The binder, an 81-residue minibinder, covered a mixed surface on a RES family NAD+ phosphorylase from Cytophagales: a cluster of basic side chains beside a largely hydrophobic stretch of helix and loop. All structures and outcomes here were computed, and none was checked by experiment.

Target sequence: MGTIQVYRLQKSKHNSTTLLGTGAKLSGGRWNVCGTPLIYTAASTSLAILEVRVHLGILPTTKYPPLNMVVIELPEECIYEFYPSDLPDDWNEVPASDCCQQFLAPFLEPGNKLAFSVPSAVNPFERNILINPLHSDIRRVFVREFYPFTMDSRLFQDIMV

Starting binder: GDEDEDEEEDAEINAFIDSLTDVEWIELAADLLYEYLKTVTDPAERERVKRQIRRLLRMFAERGDADDYRELFAEFARVAQ

Predicted complex (target, then binder):
Amino acid sequence: MGTIQVYRLQKSKHNSTTLLGTGAKLSGGRWNVCGTPLIYTAASTSLAILEVRVHLGILPTTKYPPLNMVVIELPEECIYEFYPSDLPDDWNEVPASDCCQQFLAPFLEPGNKLAFSVPSAVNPFERNILINPLHSDIRRVFVREFYPFTMDSRLFQDIMV
Amino acid sequence: GDEDEDEEEDAEINAFIDSLTDVEWIELAADLLYEYLKTVTDPAERERVKRQIRRLLRMFAERGDADDYRELFAEFARVAQ
Repeated sequence: MGTIQVYRLQKSKHNSTTLLGTGAKLSGGRWNVCGTPLIYTAASTSLAILEVRVHLGILPTTKYPPLNMVVIELPEECIYEFYPSDLPDDWNEVPASDCCQQFLAPFLEPGNKLAFSVPSAVNPFERNILINPLHSDIRRVFVREFYPFTMDSRLFQDIMV
Repeated sequence: GDEDEDEEEDAEINAFIDSLTDVEWIELAADLLYEYLKTVTDPAERERVKRQIRRLLRMFAERGDADDYRELFAEFARVAQ
């Protein structure tokens, strides 16, 4: 049975809490209500980079702090896949409504699935992998590497003619 | 920009900042604004950015670790001079 690697950008100070999902728990996110932890990852390093840039894109930006690309490994068999036809019509709305939170909540209950593959609201040709840290199979999820990462400045440079 | 566009942009950025409740995102947003503030010389723009940073710091104080808050505030004091 195979494993798959998924990715997340974060500051080094958060490395020891990578698998807790506490940041998303405190605020909620597109797929989880406030009070429910969820680990947000991207199926590719490029998607992880893009999602960070897009999320903070309204802010004037000249430099990012040093980040780590975190490599997380989990069993492929533990990932349940949702496709756009499975989702509410407005799943990719910006800003996010609560429709995805309501959709996923039953699947986050005890005894359900470890992880979910959903399309990215930023790039729907790629997947986010959402991991339930409260699932008993969380012990089969491993942080494998932390790679230093510097955001390329061309991603946030304004060009005027 | 005229005054109406500037006020609308401020409202949009403030609404975005207010939407950040994840301490990791608040911290990263503050880091970006600190680096930006270091490049700004216009007094009016500096005050606008400082207001945005104070907004983020207030939100962090409500949610984040006290030691992390003190570090973020100390950095703000250095870049805001």

The binder's second helix ran from the target's Arg8, Lys11, Lys13 and His14, across Val52, His55 and Leu56, to the loop around Pro60. Its first helix lay against target Ile58 and Leu59. Each round mutated the baseline, the best binder up to that point.

## Round 1

Predicted binding with tyrosine in place of Asp22 and arginine in place of both Glu27 and Asp68 was sharply reduced. The variant could not be placed reliably on the target. Glu27 had formed salt bridges with target Lys11 and Lys13, and Asp68 with Lys13, so the arginines probably brought like charges together.

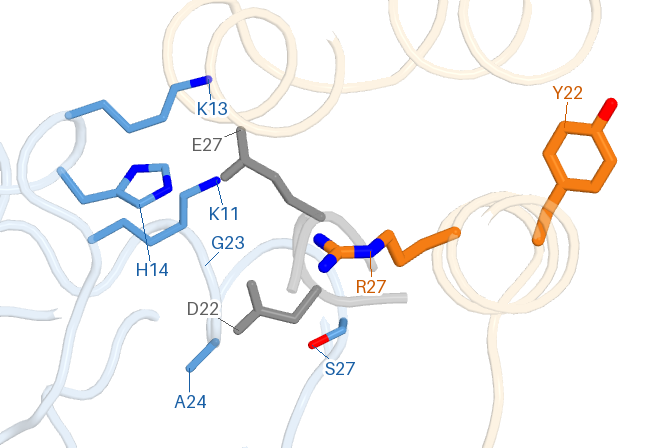
Tyr22 and Arg27, laid onto the earlier pose near target Lys11, Lys13, His14 and Gly23, with old side chains gray, new ones orange and target residues blue. Only one of the repeated predictions is pictured each time, with dashes for its possible hydrogen bonds; a bond that most other predictions lack is treated as absent in the text.

## Round 2

The variant with threonine in place of Ile13, tyrosine in place of Trp25 and leucine in place of Glu27 was predicted to be severely impaired. Leu27 kept neither the lysine salt bridges nor the hydrogen bond to target His14, and binder Glu24 lost target Arg8. Tyr25 retained target Val52 and Leu56 but not His55, while Thr13 only grazed Ile58. Lost charge pairing was a plausible cause.

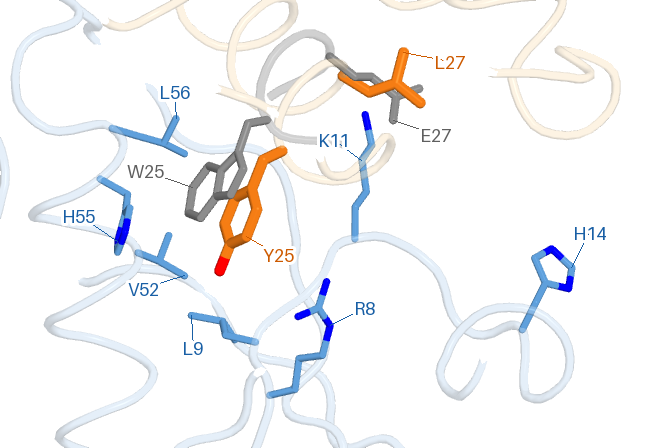
Tyr25 and Leu27 with target Lys11, His14, Val52, His55 and Leu56.

## Round 3

Relative to the baseline, glutamine in place of Glu12, isoleucine in place of Phe16 and phenylalanine in place of Leu20 made a poorer predicted binder. Phe16 had covered target His55, Leu56, Ile58 and Leu59; Ile16 reached only Ile58. Phe20 took over the other three, but binder positions 12 and 13 both left Ile58, suggesting a looser first helix.

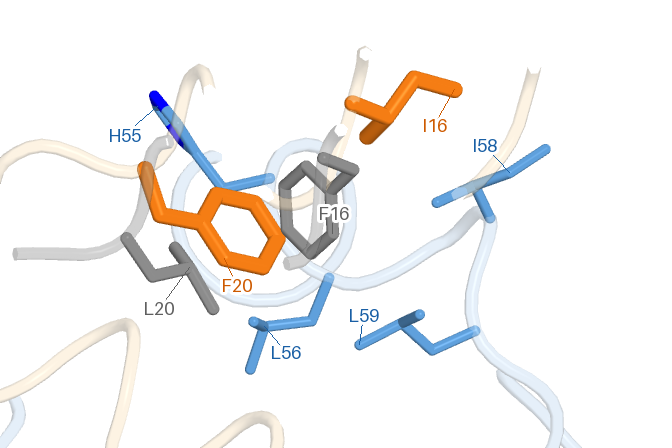
Ile16 and Phe20 with target His55, Leu56, Ile58 and Leu59.

## Round 4

With alanine in place of Asp10, tyrosine in place of Trp25 and methionine in place of Leu28, the binder was expected to associate more readily. Tyr25 preserved tryptophan's packing against target Val52, His55 and Leu56. Flexible Met28 kept target Leu56 and exchanged Pro65 for Lys11, while position 10 stayed off the interface. Binder Val23 gained a backbone hydrogen bond to target Ser27, although Phe16 and Leu20 slipped from His55. No single mutation could be credited, and all three entered the baseline.

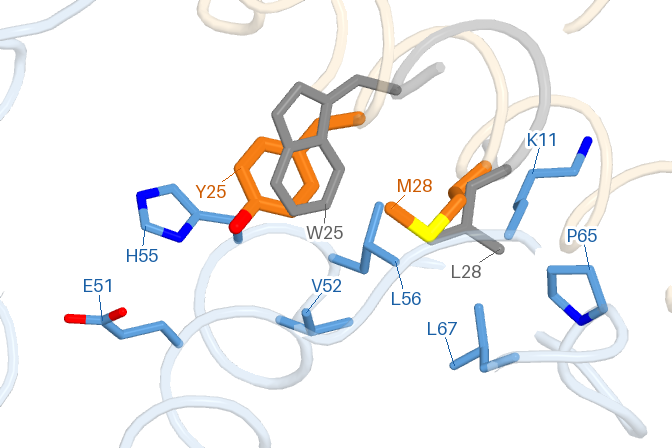
Tyr25 and Met28 with target Lys11, Val52, His55, Leu56 and Pro65.

## Round 5

As for leucine in place of Glu24, arginine in place of Glu27 and alanine in place of Leu32, modelled binding suffered badly. No dependable pose emerged. The mutations removed the acids paired with target Arg8, Lys11 and Lys13, and truncated a leucine that had rested on Leu56, Thr61 and Tyr64.

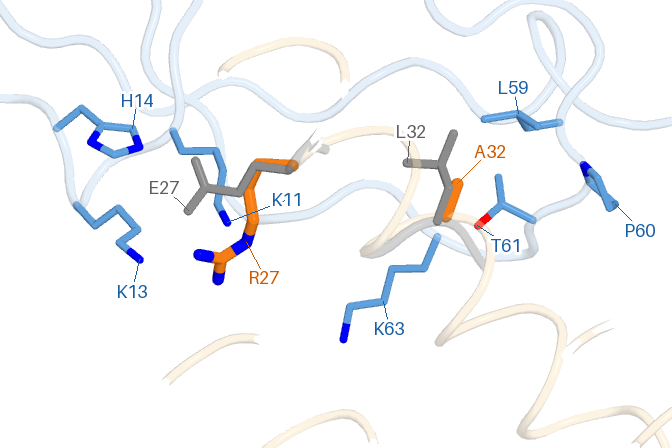
Arg27 and Ala32, laid onto the earlier pose near target Lys11, Lys13, His14 and Thr61.

## Round 6

Under asparagine in place of Thr21, serine in place of Glu27 and phenylalanine in place of Gly64, predicted affinity fell steeply. Ser27 hydrogen-bonded to target Lys11 but could form no salt bridges, and binder Glu24 lost target Arg8. New contacts from Asn21 and Phe64 around target Ser27 apparently did not compensate.

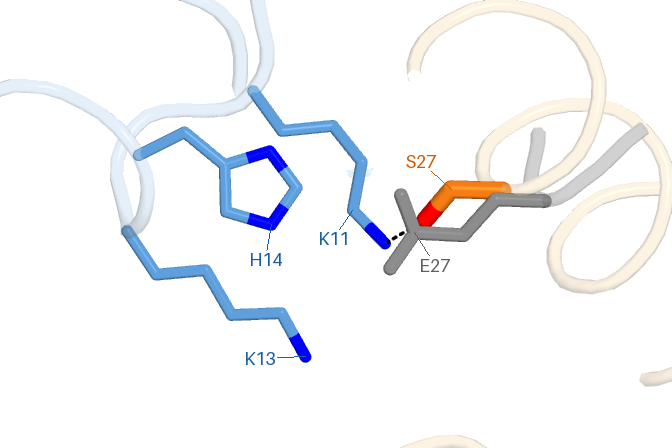
Binder Ser27 with target Lys11, Lys13 and His14.

## Round 7

Computed binding with arginine in place of Glu27, alanine in place of Tyr36 and asparagine in place of Asp65 was greatly reduced. The pose was uncertain. Arginine again replaced the acid facing the target's lysines, and alanine removed the ring that had lain on target Pro60. Asp65 had only brushed the target.

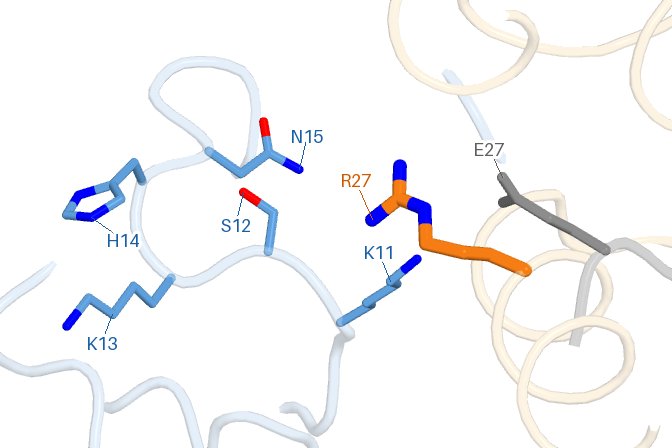
Arg27 with target Lys11, Lys13 and His14.

## Round 8

The variant carrying leucine in place of Glu27, arginine in place of Glu35 and asparagine in place of Tyr36 was judged a heavily impaired binder in the prediction. It found no convincing pose. Besides removing the salt bridges at position 27, the mutations put a positive charge where Glu35 had touched target Lys63, possibly adding repulsion.

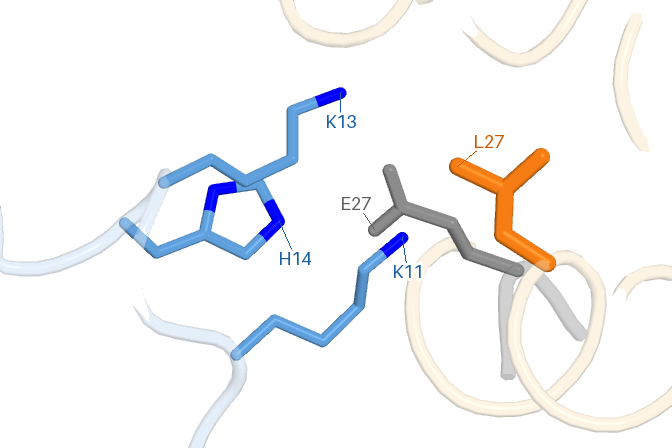
Leu27, laid onto the earlier pose beside target Lys11, Lys13 and His14.

## Round 9

Against the baseline, tryptophan in place of both Phe16 and Asp31, with valine in place of Tyr36, made a far poorer predicted binder. Trp16 added a hydrogen bond to the target's His55 backbone, and Val36 still reached Pro60. Trp31 stayed on target Pro65 but gave up the Lys11 salt bridge, which may have outweighed that gain.

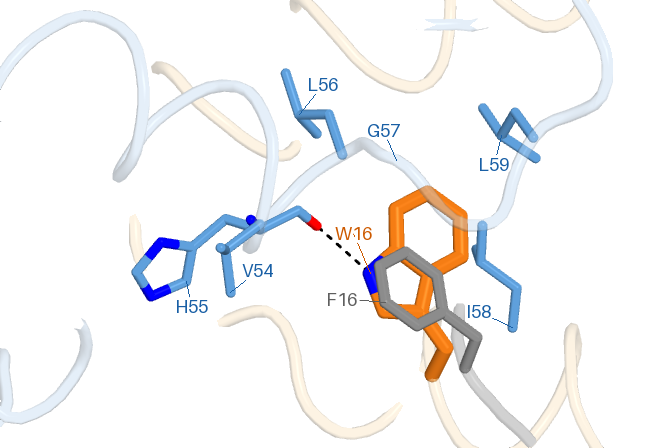
Trp16 with target His55, Leu56, Ile58 and Leu59.

## Round 10

With tyrosine in place of Phe16, arginine in place of Tyr25 and lysine in place of Arg63, the binder was expected to associate much less readily. Tyr16 and Arg25 both hydrogen-bonded to target His55, but both left Leu56, and Arg25 also left Val52. Lys63 settled against target Ser27. Polar bonds seemed a poor exchange for hydrophobic cover.

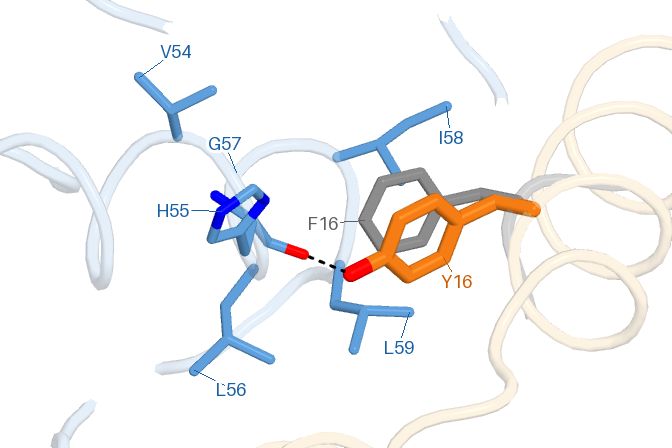
Tyr16 with target His55, Leu56, Ile58 and Leu59.

## Round 11

With serine in place of Asp22, lysine in place of Met59 and alanine in place of Asp67, modelled binding improved. Position 22 only skimmed target Ser27 before and after, and the other two made no lasting contact. Binder Glu24 gained packing against target Gly23, but the contacts did little to explain the result. All three mutations joined the baseline.

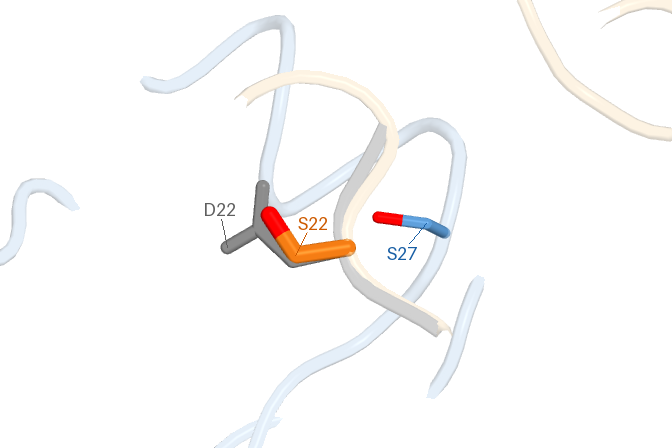
Ser22 beside target Ser27.

## Round 12

Under leucine in place of Thr39, asparagine in place of Arg63 and tyrosine in place of Glu71, predicted affinity dropped sharply. Leu39 gained packing on target Thr62, but the shorter Asn63 scarcely reached Leu26 and Ser27, where arginine had rested. Tyr71 traded a salt bridge with target Lys13 for a hydrogen bond to Lys11. Either loss could have mattered.

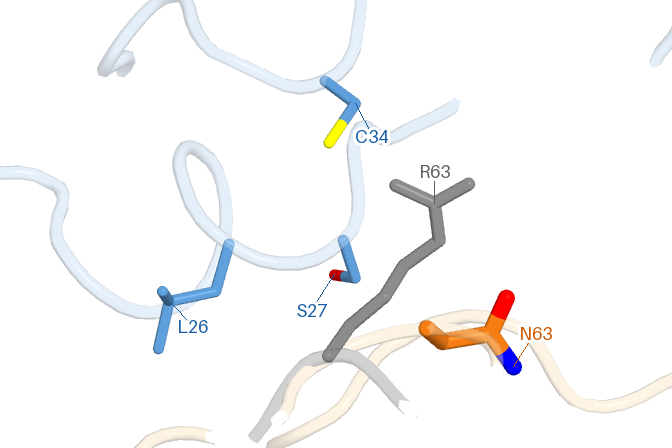
Asn63 with target Leu26, Ser27 and Cys34.

## Round 13

Computed binding with tryptophan in place of Phe16, glutamine in place of Glu35 and asparagine in place of Glu71 was much reduced. Trp16 again bonded to the target's His55 backbone but left Ile58. Gln35 drew back from target Lys63, Asn71 lost the Lys13 salt bridge, and binder Leu32 lost its backbone hydrogen bond to target Thr61.

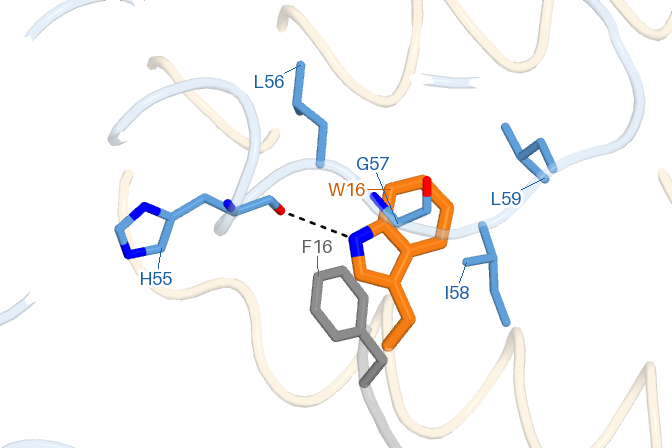
Trp16 with target His55, Leu56, Gly57, Ile58 and Leu59.

## Round 14

The variant with alanine in place of Glu12, tyrosine in place of Phe60 and arginine in place of Ala61 was predicted to be a roughly equivalent binder. Ala12 gave up most of glutamate's contact with target Ile58, which therefore appeared dispensable. Binder positions 60 and 61 remained off the interface. The baseline was kept.

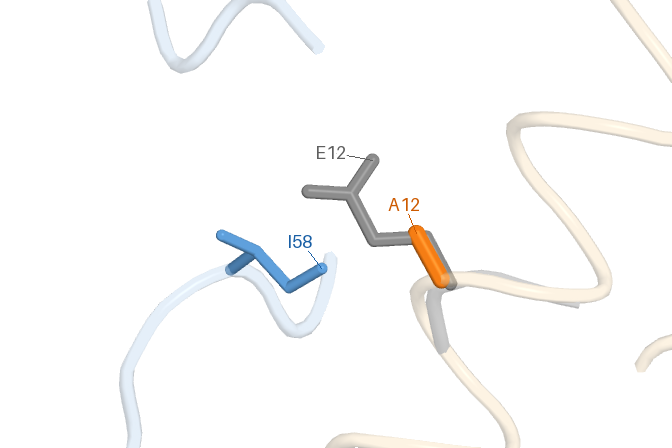
Ala12 beside target Ile58.

## Round 15

Compared with the baseline, valine in place of Leu20, histidine in place of Tyr25 and isoleucine in place of Tyr36 made a much poorer predicted binder. No trustworthy pose was obtained. Smaller, more polar histidine may have covered target Val52 and Leu56 poorly, though the ring on target Pro60 was removed too.

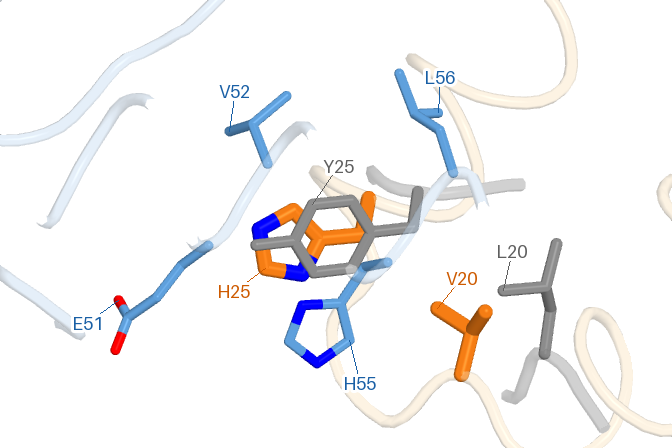
Val20 and His25 with target Glu51, Val52, His55 and Leu56.

## Round 16

With isoleucine in place of Glu12, serine in place of Glu27 and glutamate in place of Asp31, the binder was expected to associate far less readily. Glu31 preserved aspartate's contacts with target Lys11 and Pro65, and Ile12 only grazed Ile58. That left binder Ser27 the likeliest cause, since it offered only a hydrogen bond to target Lys11 where glutamate had also held Lys13 and His14.

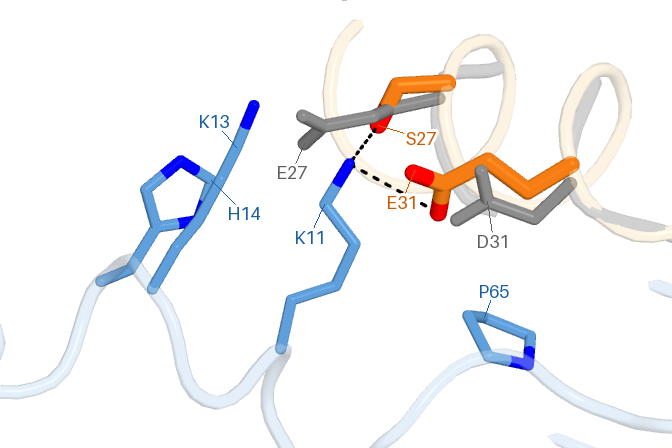
Binder Ser27 and Glu31 with target Lys11, Lys13, His14 and Pro65.

## Round 17

As for isoleucine in place of Glu24, aspartate in place of Glu27 and methionine in place of Leu32, modelled binding suffered greatly. Asp27 kept both lysine salt bridges but missed target His14, perhaps being too short. Ile24 lost target Arg8, and binder Glu71 lost Lys13. Met32 packed more broadly but gave up the backbone hydrogen bond to target Thr61.

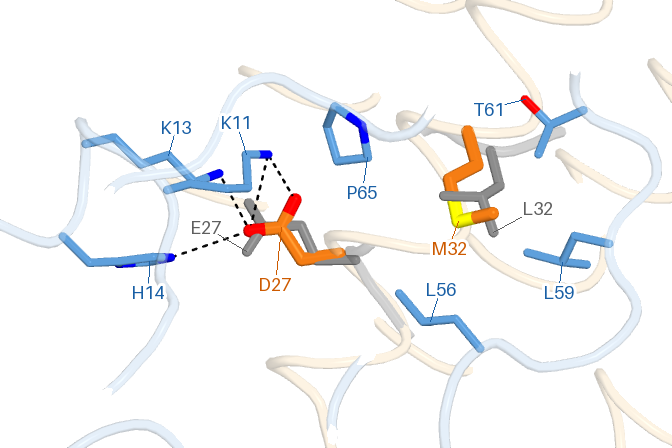
Asp27 and Met32 with target Lys11, Lys13, His14, Leu56 and Thr61.

## What the target wants

The best design was the round 11 baseline, combining Ala10, Ser22, Tyr25, Met28, Lys59 and Ala67. It had a confidently modelled interface and was predicted to bind better than the start.

Final binder: GDEDEDEEEAAEINAFIDSLTSVEYIEMAADLLYEYLKTVTDPAERERVKRQIRRLLRKFAERGDAADYRELFAEFARVAQ

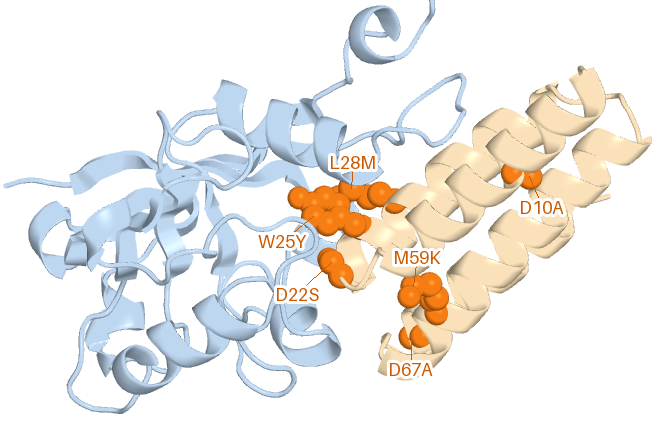
The final complex, with the target pale blue, the binder pale orange and side chains differing from the start as orange spheres.

The predictions favored acids facing the target's basic cluster: binder Glu24 for Arg8, Asp31 for Lys11, Asp68 and Glu71 for Lys13, and above all Glu27 for both lysines and His14. Every variant that replaced Glu27 fared far worse, even with aspartate, though each also carried other mutations.

They also favored hydrophobic cover around target Leu56, from binder Phe16, Tyr25, Met28 and Leu32, with binder Leu33 and Tyr36 on target Pro60. At the other edge, binder Val23 and the long side chain of Arg63 rested on target Leu26 and Ser27.

The predictions weighed against neutralizing or reversing those acids, putting arginine or histidine at binder position 25, and replacing Phe16, even when a larger ring added a hydrogen bond. The mutations that were kept either lay on the periphery or preserved hydrophobic packing.